The target was a DUF3509 domain-containing protein from Pseudomonas.

Target sequence: MSPERIAEILEQYLPFYECRISREADGQLTLHFDSRVTTRTHFTIPGVQPELITSEPAVRALSRALGNEFALVRAGQRRAPQVAAFGLHQGR

Starting nanobody (VHH) binder, numbered sequentially along the chain: QVKLEESGGGLVQAGGSLRLSCAASERTSNIFAMAWFRQAPGAEREFVAVISTDDGDTYYADSVKGRFTISRDNAKVTVYLQMNNLKREDTAVYFCAVLMLRRGGGRFKLIDYWGQGTQVTVSS

Predicted starting complex, target first:
């Protein structure tokens, strides 16, 4: 799957962001996201191995995880290094 | 560092079922997805199934949809693959993987850990 196709899928699931992918010297990818609605909001995900995102289903799962993380950072709702909305809320 | 231990592989007749398990060595809330991949001899590793840890959404490769079910145990960092109606084409080494996002210094880092793999052999 080409980096351009990966970026298209990511933007499909993250419509408030422009996605750009750059290739590192060792063949790993860096994903860049710029918010379309919030000025100066930029996120990067370096060191992505291409084999993790070679299928459309894998890119969709990543898109949902990134969307959740981006939303939490924007809202300022992250309370600990471990994300409270994931896995740690076990019946109380 | 997360270590992954897969189990449940083996030899099974076509039409049969197997359940794979993969346990992570430590709990961490940083895991955003758990997945299964497989690799047949001479082929590239291919995606099988993924589960999101935040809302439990699942996605499947077309070749296994309707036959395989991915699930997880929230109390333990354990992912399962229930494989039904197995076919010879399902013969492969199955790898579990966990994907993590870590925020450090204003950036996100994607981190992947992989198990050693478990052999599934489907006889005709």
């Amino acid at each position: 799957m080409s980096p351009e196709r990966i970026a298209e899928i990511l933007e499909q699931y993250l419509p408030f962001y422009e996605c750009r992918i750059s290739r590192e010297a060792d063949g790993q990818l860096t994903l860049h996201f710029d918010s379309r609605v919030t000025t100066r909001t930029h996120f990067t995900i370096p060191g992505v191995q291409p084999e993790l995102i070679t299928s459309e289903p894998a890119v969709r799962a990543l898109s949902r995880a990134l969307g959740n993380e981006f939303a939490l950072v924007r809202a300022g709702q992250r309370r600990a290094p471990q994300v409270a909305a994931f896995g740690l809320h076990q019946g109380r | 560092q997360v270590k992954l231990e897969e189990s449940g592989g083996g030899l099974v007749q076509a039409g049969g079922s197997l359940r794979l398990s993969c346990a992570a060595s430590e709990r961490t809330s940083n895991i955003f997805a758990m997945a299964w991949f497989r690799q047949a001899p001479g082929a590239e590793r291919e995606f099988v199934a993924v589960i999101s840890t935040d809302d439990g959404d699942t996605y499947y490769a077309d070749s296994v949809k309707g036959r395989f079910t991915i699930s997880r145990d929230n109390a333990k960092v354990t992912v399962y693959l229930q494989m039904n109606n197995l076919k010879r084409e399902d013969t492969a080494v199955y790898f579990c993987a966990v994907l993590m996002l870590r925020r450090g210094g204003g950036r996100f880092k994607l981190i992947d850990y992989w198990g050693q793999g478990t052999q599934v052999t489907v006889s005709s």

All structures and outcomes were computed rather than measured, with a score of the predicted interface deciding each comparison.

## Round 1: p.Phe108Leu

In the binder's CDR3, Phe108 lay against target Phe43, Glu69, Phe70 and Val73 and shared a backbone hydrogen bond with Thr44. With p.Phe108Leu the score was about level, so the starting design remained the incumbent.

Leucine touched target Ile45, Glu69 and Phe70 but lacked the backbone bond. The pose shifted, and contacts gained elsewhere may have offset those lost.

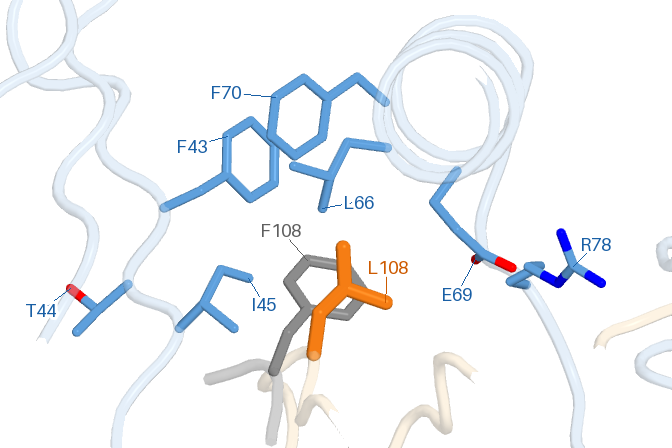
Binder p.Phe108Leu, old side chain gray and new orange, with target residues including Phe43, Thr44 and Phe70 in blue. Each close-up shows one of several predicted models, with close polar atoms joined by dashes; the text follows the consensus of the predictions, so the two can differ.

## Round 2: p.Asp112Ala

The mutation p.Asp112Ala removed a CDR3 carboxylate from a residue resting against target Leu52. The variant was superior by the score and became the incumbent.

Alanine kept the same contact. A small nonpolar group probably suited the leucine better than a charge, which is costly to shield from water.

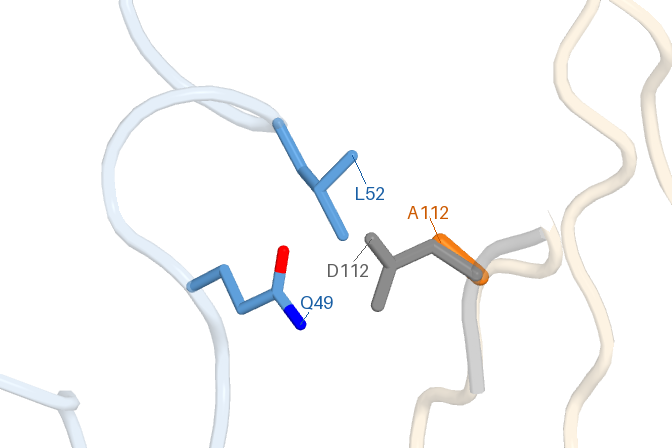
Binder p.Asp112Ala beside target Gln49 and Leu52.

## Round 3: p.Arg27Ile

Binder Arg27, in CDR1, had no consistent partner on the target. The score scarcely distinguished p.Arg27Ile from the incumbent, which was retained.

In a shifted pose, isoleucine reached target Leu88, near the chain's end. This outlying contact apparently added little.

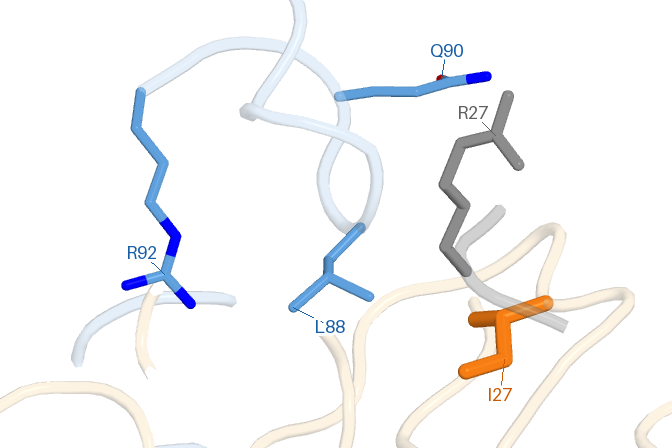
Binder p.Arg27Ile with target Leu88, Gln90 and Arg92.

## Round 4: p.Asp57Tyr

In CDR2, p.Asp57Tyr replaced an aspartate that formed a salt bridge with target Arg64. It proved inferior by the score and was dropped.

Tyrosine still leaned on the arginine, but a neutral ring seemed a poor substitute for a complementary charge.

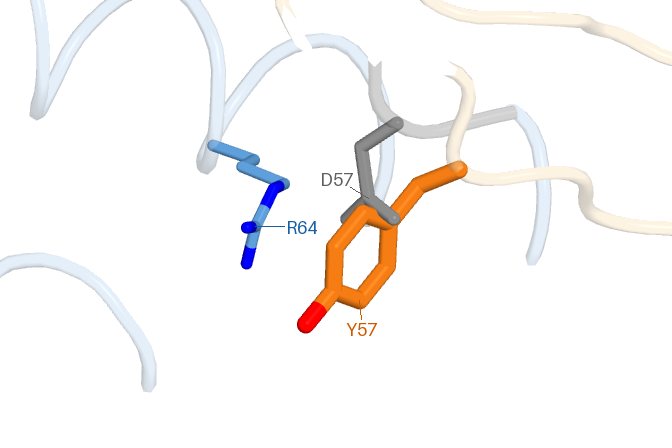
Binder p.Asp57Tyr next to target Arg64.

## Round 5: p.Phe32Val

The ring of CDR1 Phe32 sat against Leu62 and Ala65 on a target helix, and p.Phe32Val exchanged it for a short, branched side chain. By the score the result was far inferior, and the incumbent stood.

The variant could not be placed on the target with confidence. Valine was probably too short to cover this hydrophobic patch.

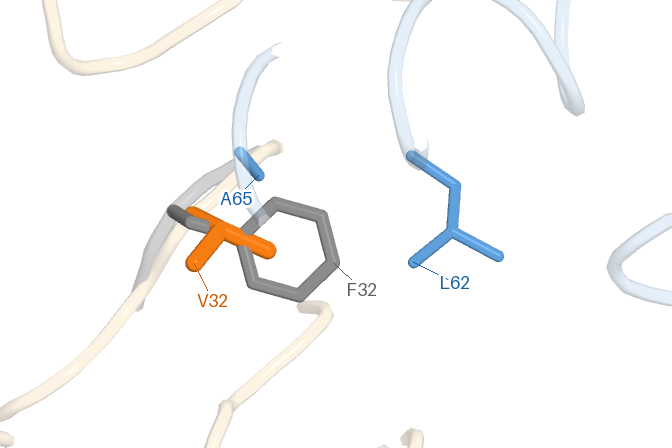
Binder p.Phe32Val, overlaid on the earlier design's pose, with target Leu62 and Ala65.

## Round 6: p.Gly106Asn

Gly106 of CDR3 only grazed target His42. Adding a side chain through p.Gly106Asn gave a design superior by the score, which took over as incumbent.

Asparagine hydrogen-bonded to the backbone of target His42, contacted Phe43 and made a backbone-to-backbone bond with Thr44. These interactions likely fastened a flexible loop to the target's strand.

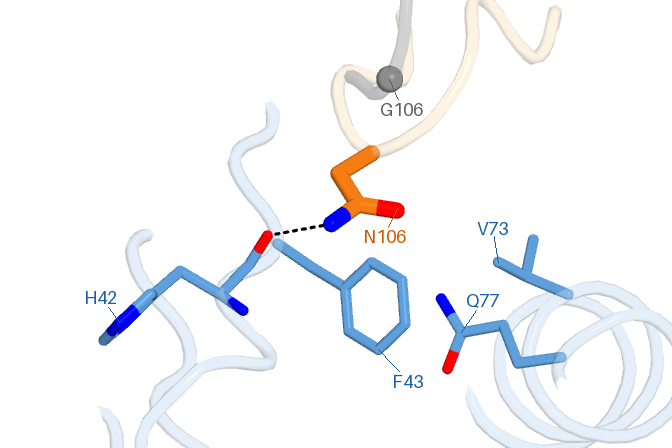
Binder p.Gly106Asn with target His42, Phe43, Val73 and Gln77.

## Round 7: p.Tyr59Lys

In the incumbent, CDR2 Tyr59 lay across target Pro57, Arg60 and Ala61. The mutation p.Tyr59Lys was inferior by the score and was not kept.

Lysine preserved the packing only at Pro57 and brought a positive charge close to Arg60. Repulsion and loss of the ring plausibly outweighed the new contacts made by binder Phe47 and Val50.

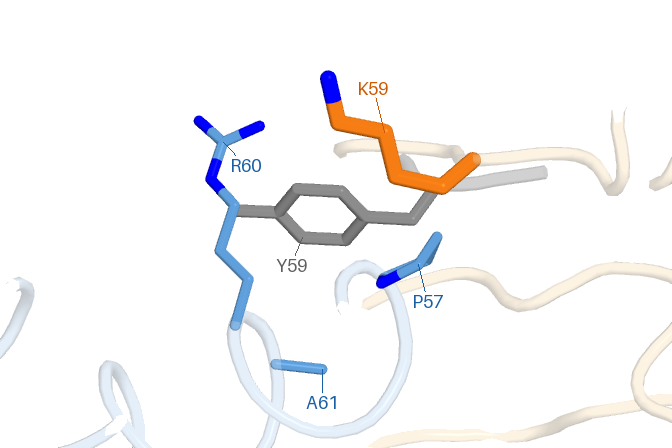
Binder p.Tyr59Lys near target Pro57, Arg60 and Ala61.

## Round 8: p.Leu101Gly

With p.Leu101Gly, CDR3 gave up a side chain that touched target Ala65, Leu66 and Glu69. The score rated this variant far inferior, leaving the incumbent in place.

No reliable pose emerged. Glycine presumably left a hydrophobic surface uncovered, and it may also have loosened the loop.

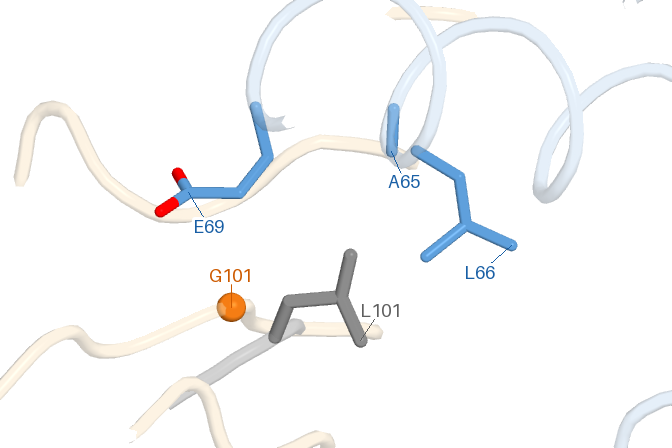
Binder p.Leu101Gly with target Ala65, Leu66 and Glu69.

## Round 9: p.Leu101Arg

The same leucine, still against target Ala65, Leu66 and Glu69, gave way to a long, charged residue in p.Leu101Arg. Far inferior by the score, this mutation was also discarded.

Again the prediction gave no trustworthy pose. Although target Glu69 offered an opposite charge, the two substitutions together suggested that the position needed nonpolar bulk.

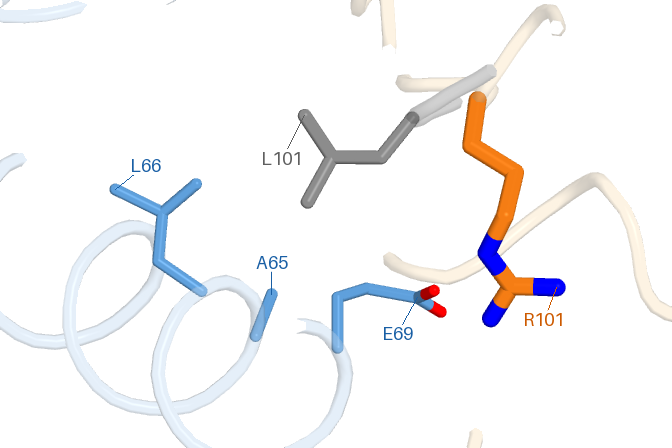
Binder p.Leu101Arg, superimposed on the earlier design's pose, with target Ala65, Leu66 and Glu69.

## Round 10: p.Gly105Ile

The mutation p.Gly105Ile put a branched hydrophobic residue where a CDR3 glycine had brushed target Val73. It came out inferior by the score and was set aside.

Isoleucine found no lasting partner, and neighboring binder Asn106 lost its hydrogen bond to the backbone of target His42. Glycine may have permitted a loop shape that isoleucine disfavored.

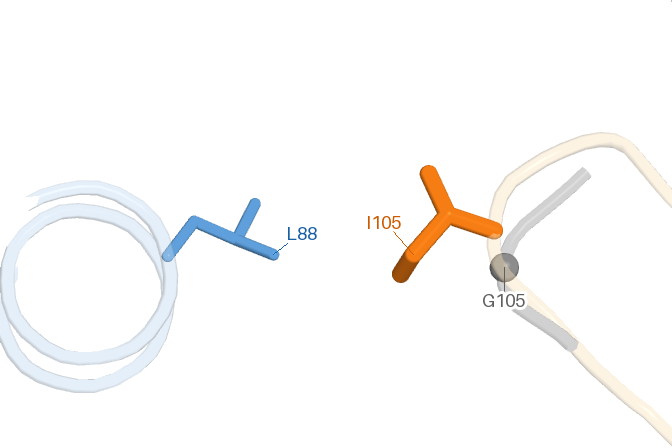
Binder p.Gly105Ile with target Leu88.

## Round 11: p.Phe32Ile

In p.Phe32Ile, the CDR1 ring covering target Leu62 and Ala65 became an aliphatic side chain one carbon larger than valine. The design was inferior by the score, so phenylalanine stayed.

Isoleucine reached Ala65 but not Leu62. The penalty was milder than for valine, consistent with a position that rewarded enough size to span both residues.

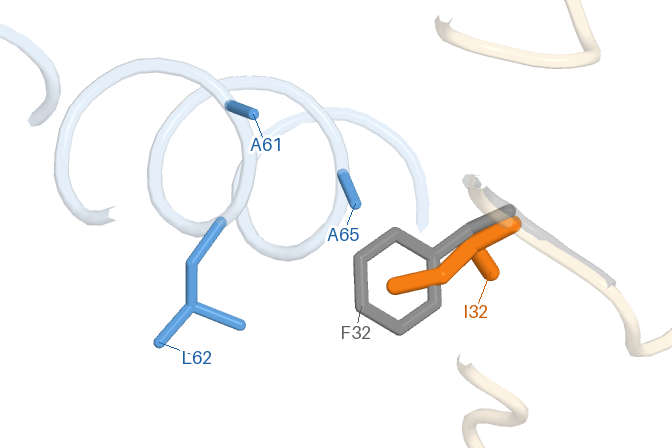
Binder p.Phe32Ile beside target Ala61, Leu62 and Ala65.

## Round 12: p.Asp54Gly

CDR2 Asp54 formed a hydrogen bond with target Asn68. Removing its side chain by p.Asp54Gly left the score essentially unchanged, and the incumbent was kept.

Glycine made no persistent contact, and binder Leu101 parted from target Glu69. The hydrogen bond was apparently dispensable, perhaps because water could replace it.

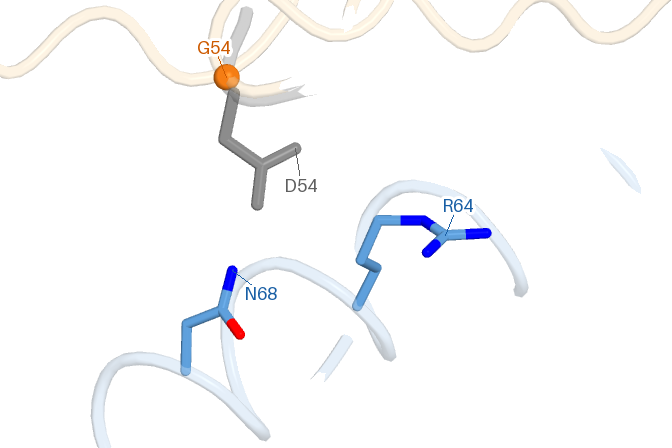
Binder p.Asp54Gly near target Arg64 and Asn68.

## Round 13: p.Ala112Pro

The CDR3 alanine adjoining target Leu52 was next altered by p.Ala112Pro. Variant and incumbent were comparable by the score, and alanine was carried forward.

Proline maintained the contact, while binder Phe47 gained target Ser55 and binder Leu101 lost target Glu69. Either compact, uncharged residue seemed adequate here.

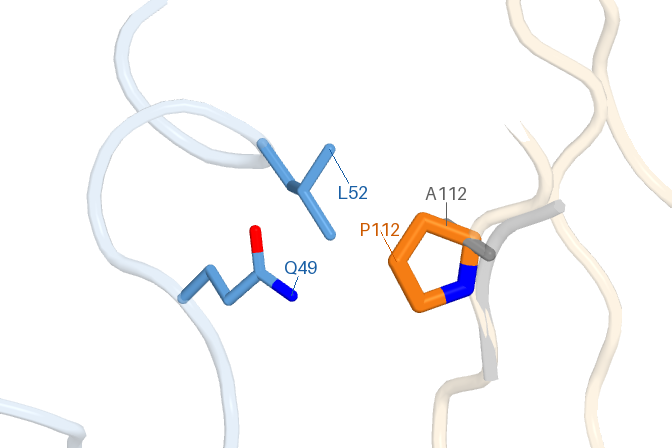
Binder p.Ala112Pro beside target Gln49 and Leu52.

## Round 14: p.Leu110Tyr

Leu110 of CDR3 contacted target Val48 and Leu52, and p.Leu110Tyr introduced a hydroxyl-bearing ring there. Superior by the score, this design became the incumbent.

Tyrosine kept both contacts, extended to target Ile53 and Leu62, and hydrogen-bonded to the backbone of target Leu52. Fuller packing with a polar anchor probably outweighed the contacts lost by binder Leu99 and Leu101.

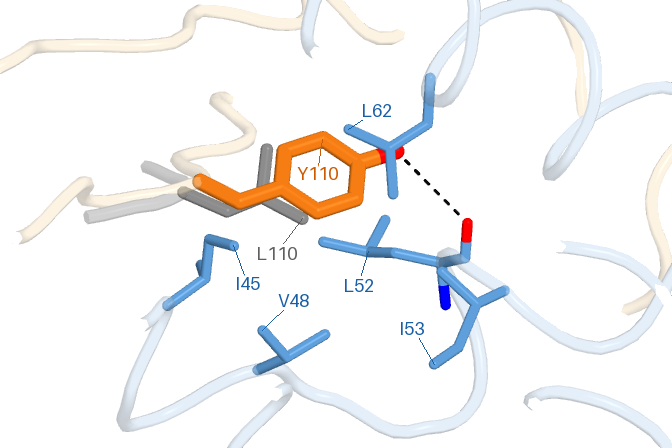
Binder p.Leu110Tyr among target Ile45, Val48, Leu52, Ile53 and Leu62.

## Round 15: p.Tyr110Trp

The mutation p.Tyr110Trp enlarged that ring, which nestled among target Val48, Leu52, Ile53 and Leu62. The outcome was far inferior by the score, and tyrosine was retained.

Tryptophan touched target Gly47 but lost Ile53 and the backbone hydrogen bond. A salt bridge between binder framework Arg45 and target Glu51 also disappeared, as did the packing of binder Ala112. The bulkier ring, lacking a hydroxyl, likely disturbed the surrounding fit.

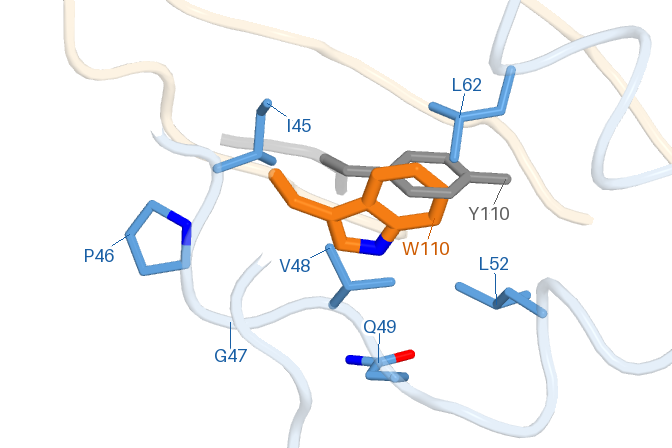
Binder p.Tyr110Trp with target residues including Gly47, Val48, Leu52 and Leu62.

## Round 16: p.Ser52Leu

The binder's own residue 52, a CDR2 serine, made only glancing contact with target Ala61. The score judged p.Ser52Leu superior, and the mutation joined the incumbent.

Leucine settled against target Ala61 and Arg64, probably filling space beside the helix with nonpolar surface. The gain came despite the loss of a hydrogen bond between binder Asn106 and target Gln77.

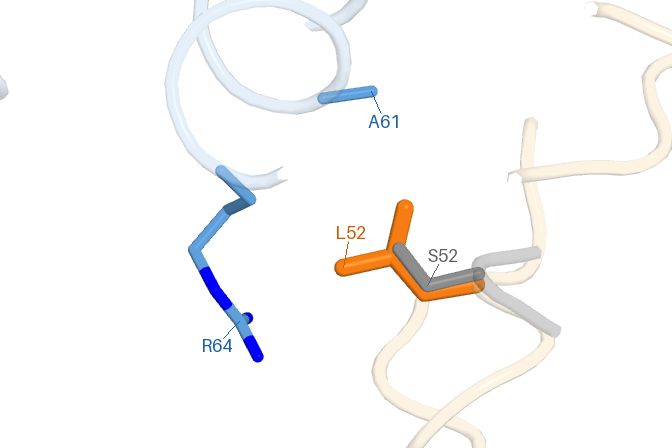
Binder p.Ser52Leu next to target Ala61 and Arg64.

## Round 17: p.Phe108Tyr

In CDR3, p.Phe108Tyr added a hydroxyl to the ring lying against target Phe43, Glu69 and Phe70. The two designs were roughly equivalent by the score, so the incumbent remained.

Tyrosine preserved those contacts and the backbone bond with target Thr44, and also reached Ile45. The hydroxyl appeared to be tolerated without offering an advantage.

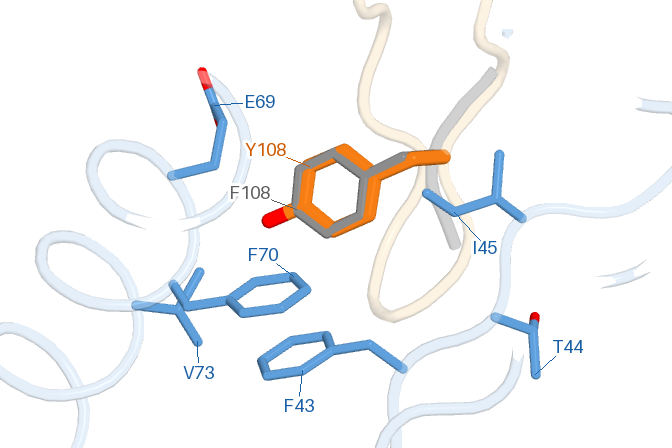
Binder p.Phe108Tyr with target residues including Phe43, Thr44, Ile45 and Phe70.

## The resulting design

The best design carried p.Ser52Leu, p.Gly106Asn, p.Leu110Tyr and p.Asp112Ala. It was far superior to the start by the score, and its interface was predicted with confidence.

Final sequence: QVKLEESGGGLVQAGGSLRLSCAASERTSNIFAMAWFRQAPGAEREFVAVILTDDGDTYYADSVKGRFTISRDNAKVTVYLQMNNLKREDTAVYFCAVLMLRRGGNRFKYIAYWGQGTQVTVSS

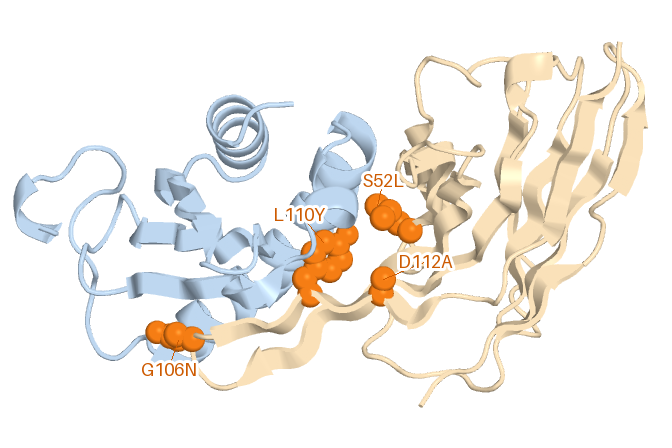
The final complex, target pale blue and binder pale orange, with side chains that differ from the start as orange spheres.

The predictions favored hydrophobic coverage of the target's helical surface: an aromatic ring at binder position 32 over target Leu62 and Ala65, and leucines at binder positions 101 and 52 over target Leu66 and Ala61, respectively. Around target Leu52, they preferred tyrosine at binder position 110, which combined packing with a hydrogen bond, and a compact, uncharged residue at 112.

Binder Asn106 and Phe108 paired with the target strand at Thr44, although position 108 also accepted leucine or tyrosine. Binder Tyr59 covered target Pro57 and Arg60. Binder Asp54, Asp55 and Asp57 all formed salt bridges with target Arg64, with the predictions favoring an acid at 57, whereas Asp54 had been replaceable when tested.

The changes to avoid in the binder, by these predictions, were smaller side chains at 32, glycine or arginine at 101, tryptophan at 110, a negative charge at 112, a positive charge at 59, and branched bulk in place of Gly105.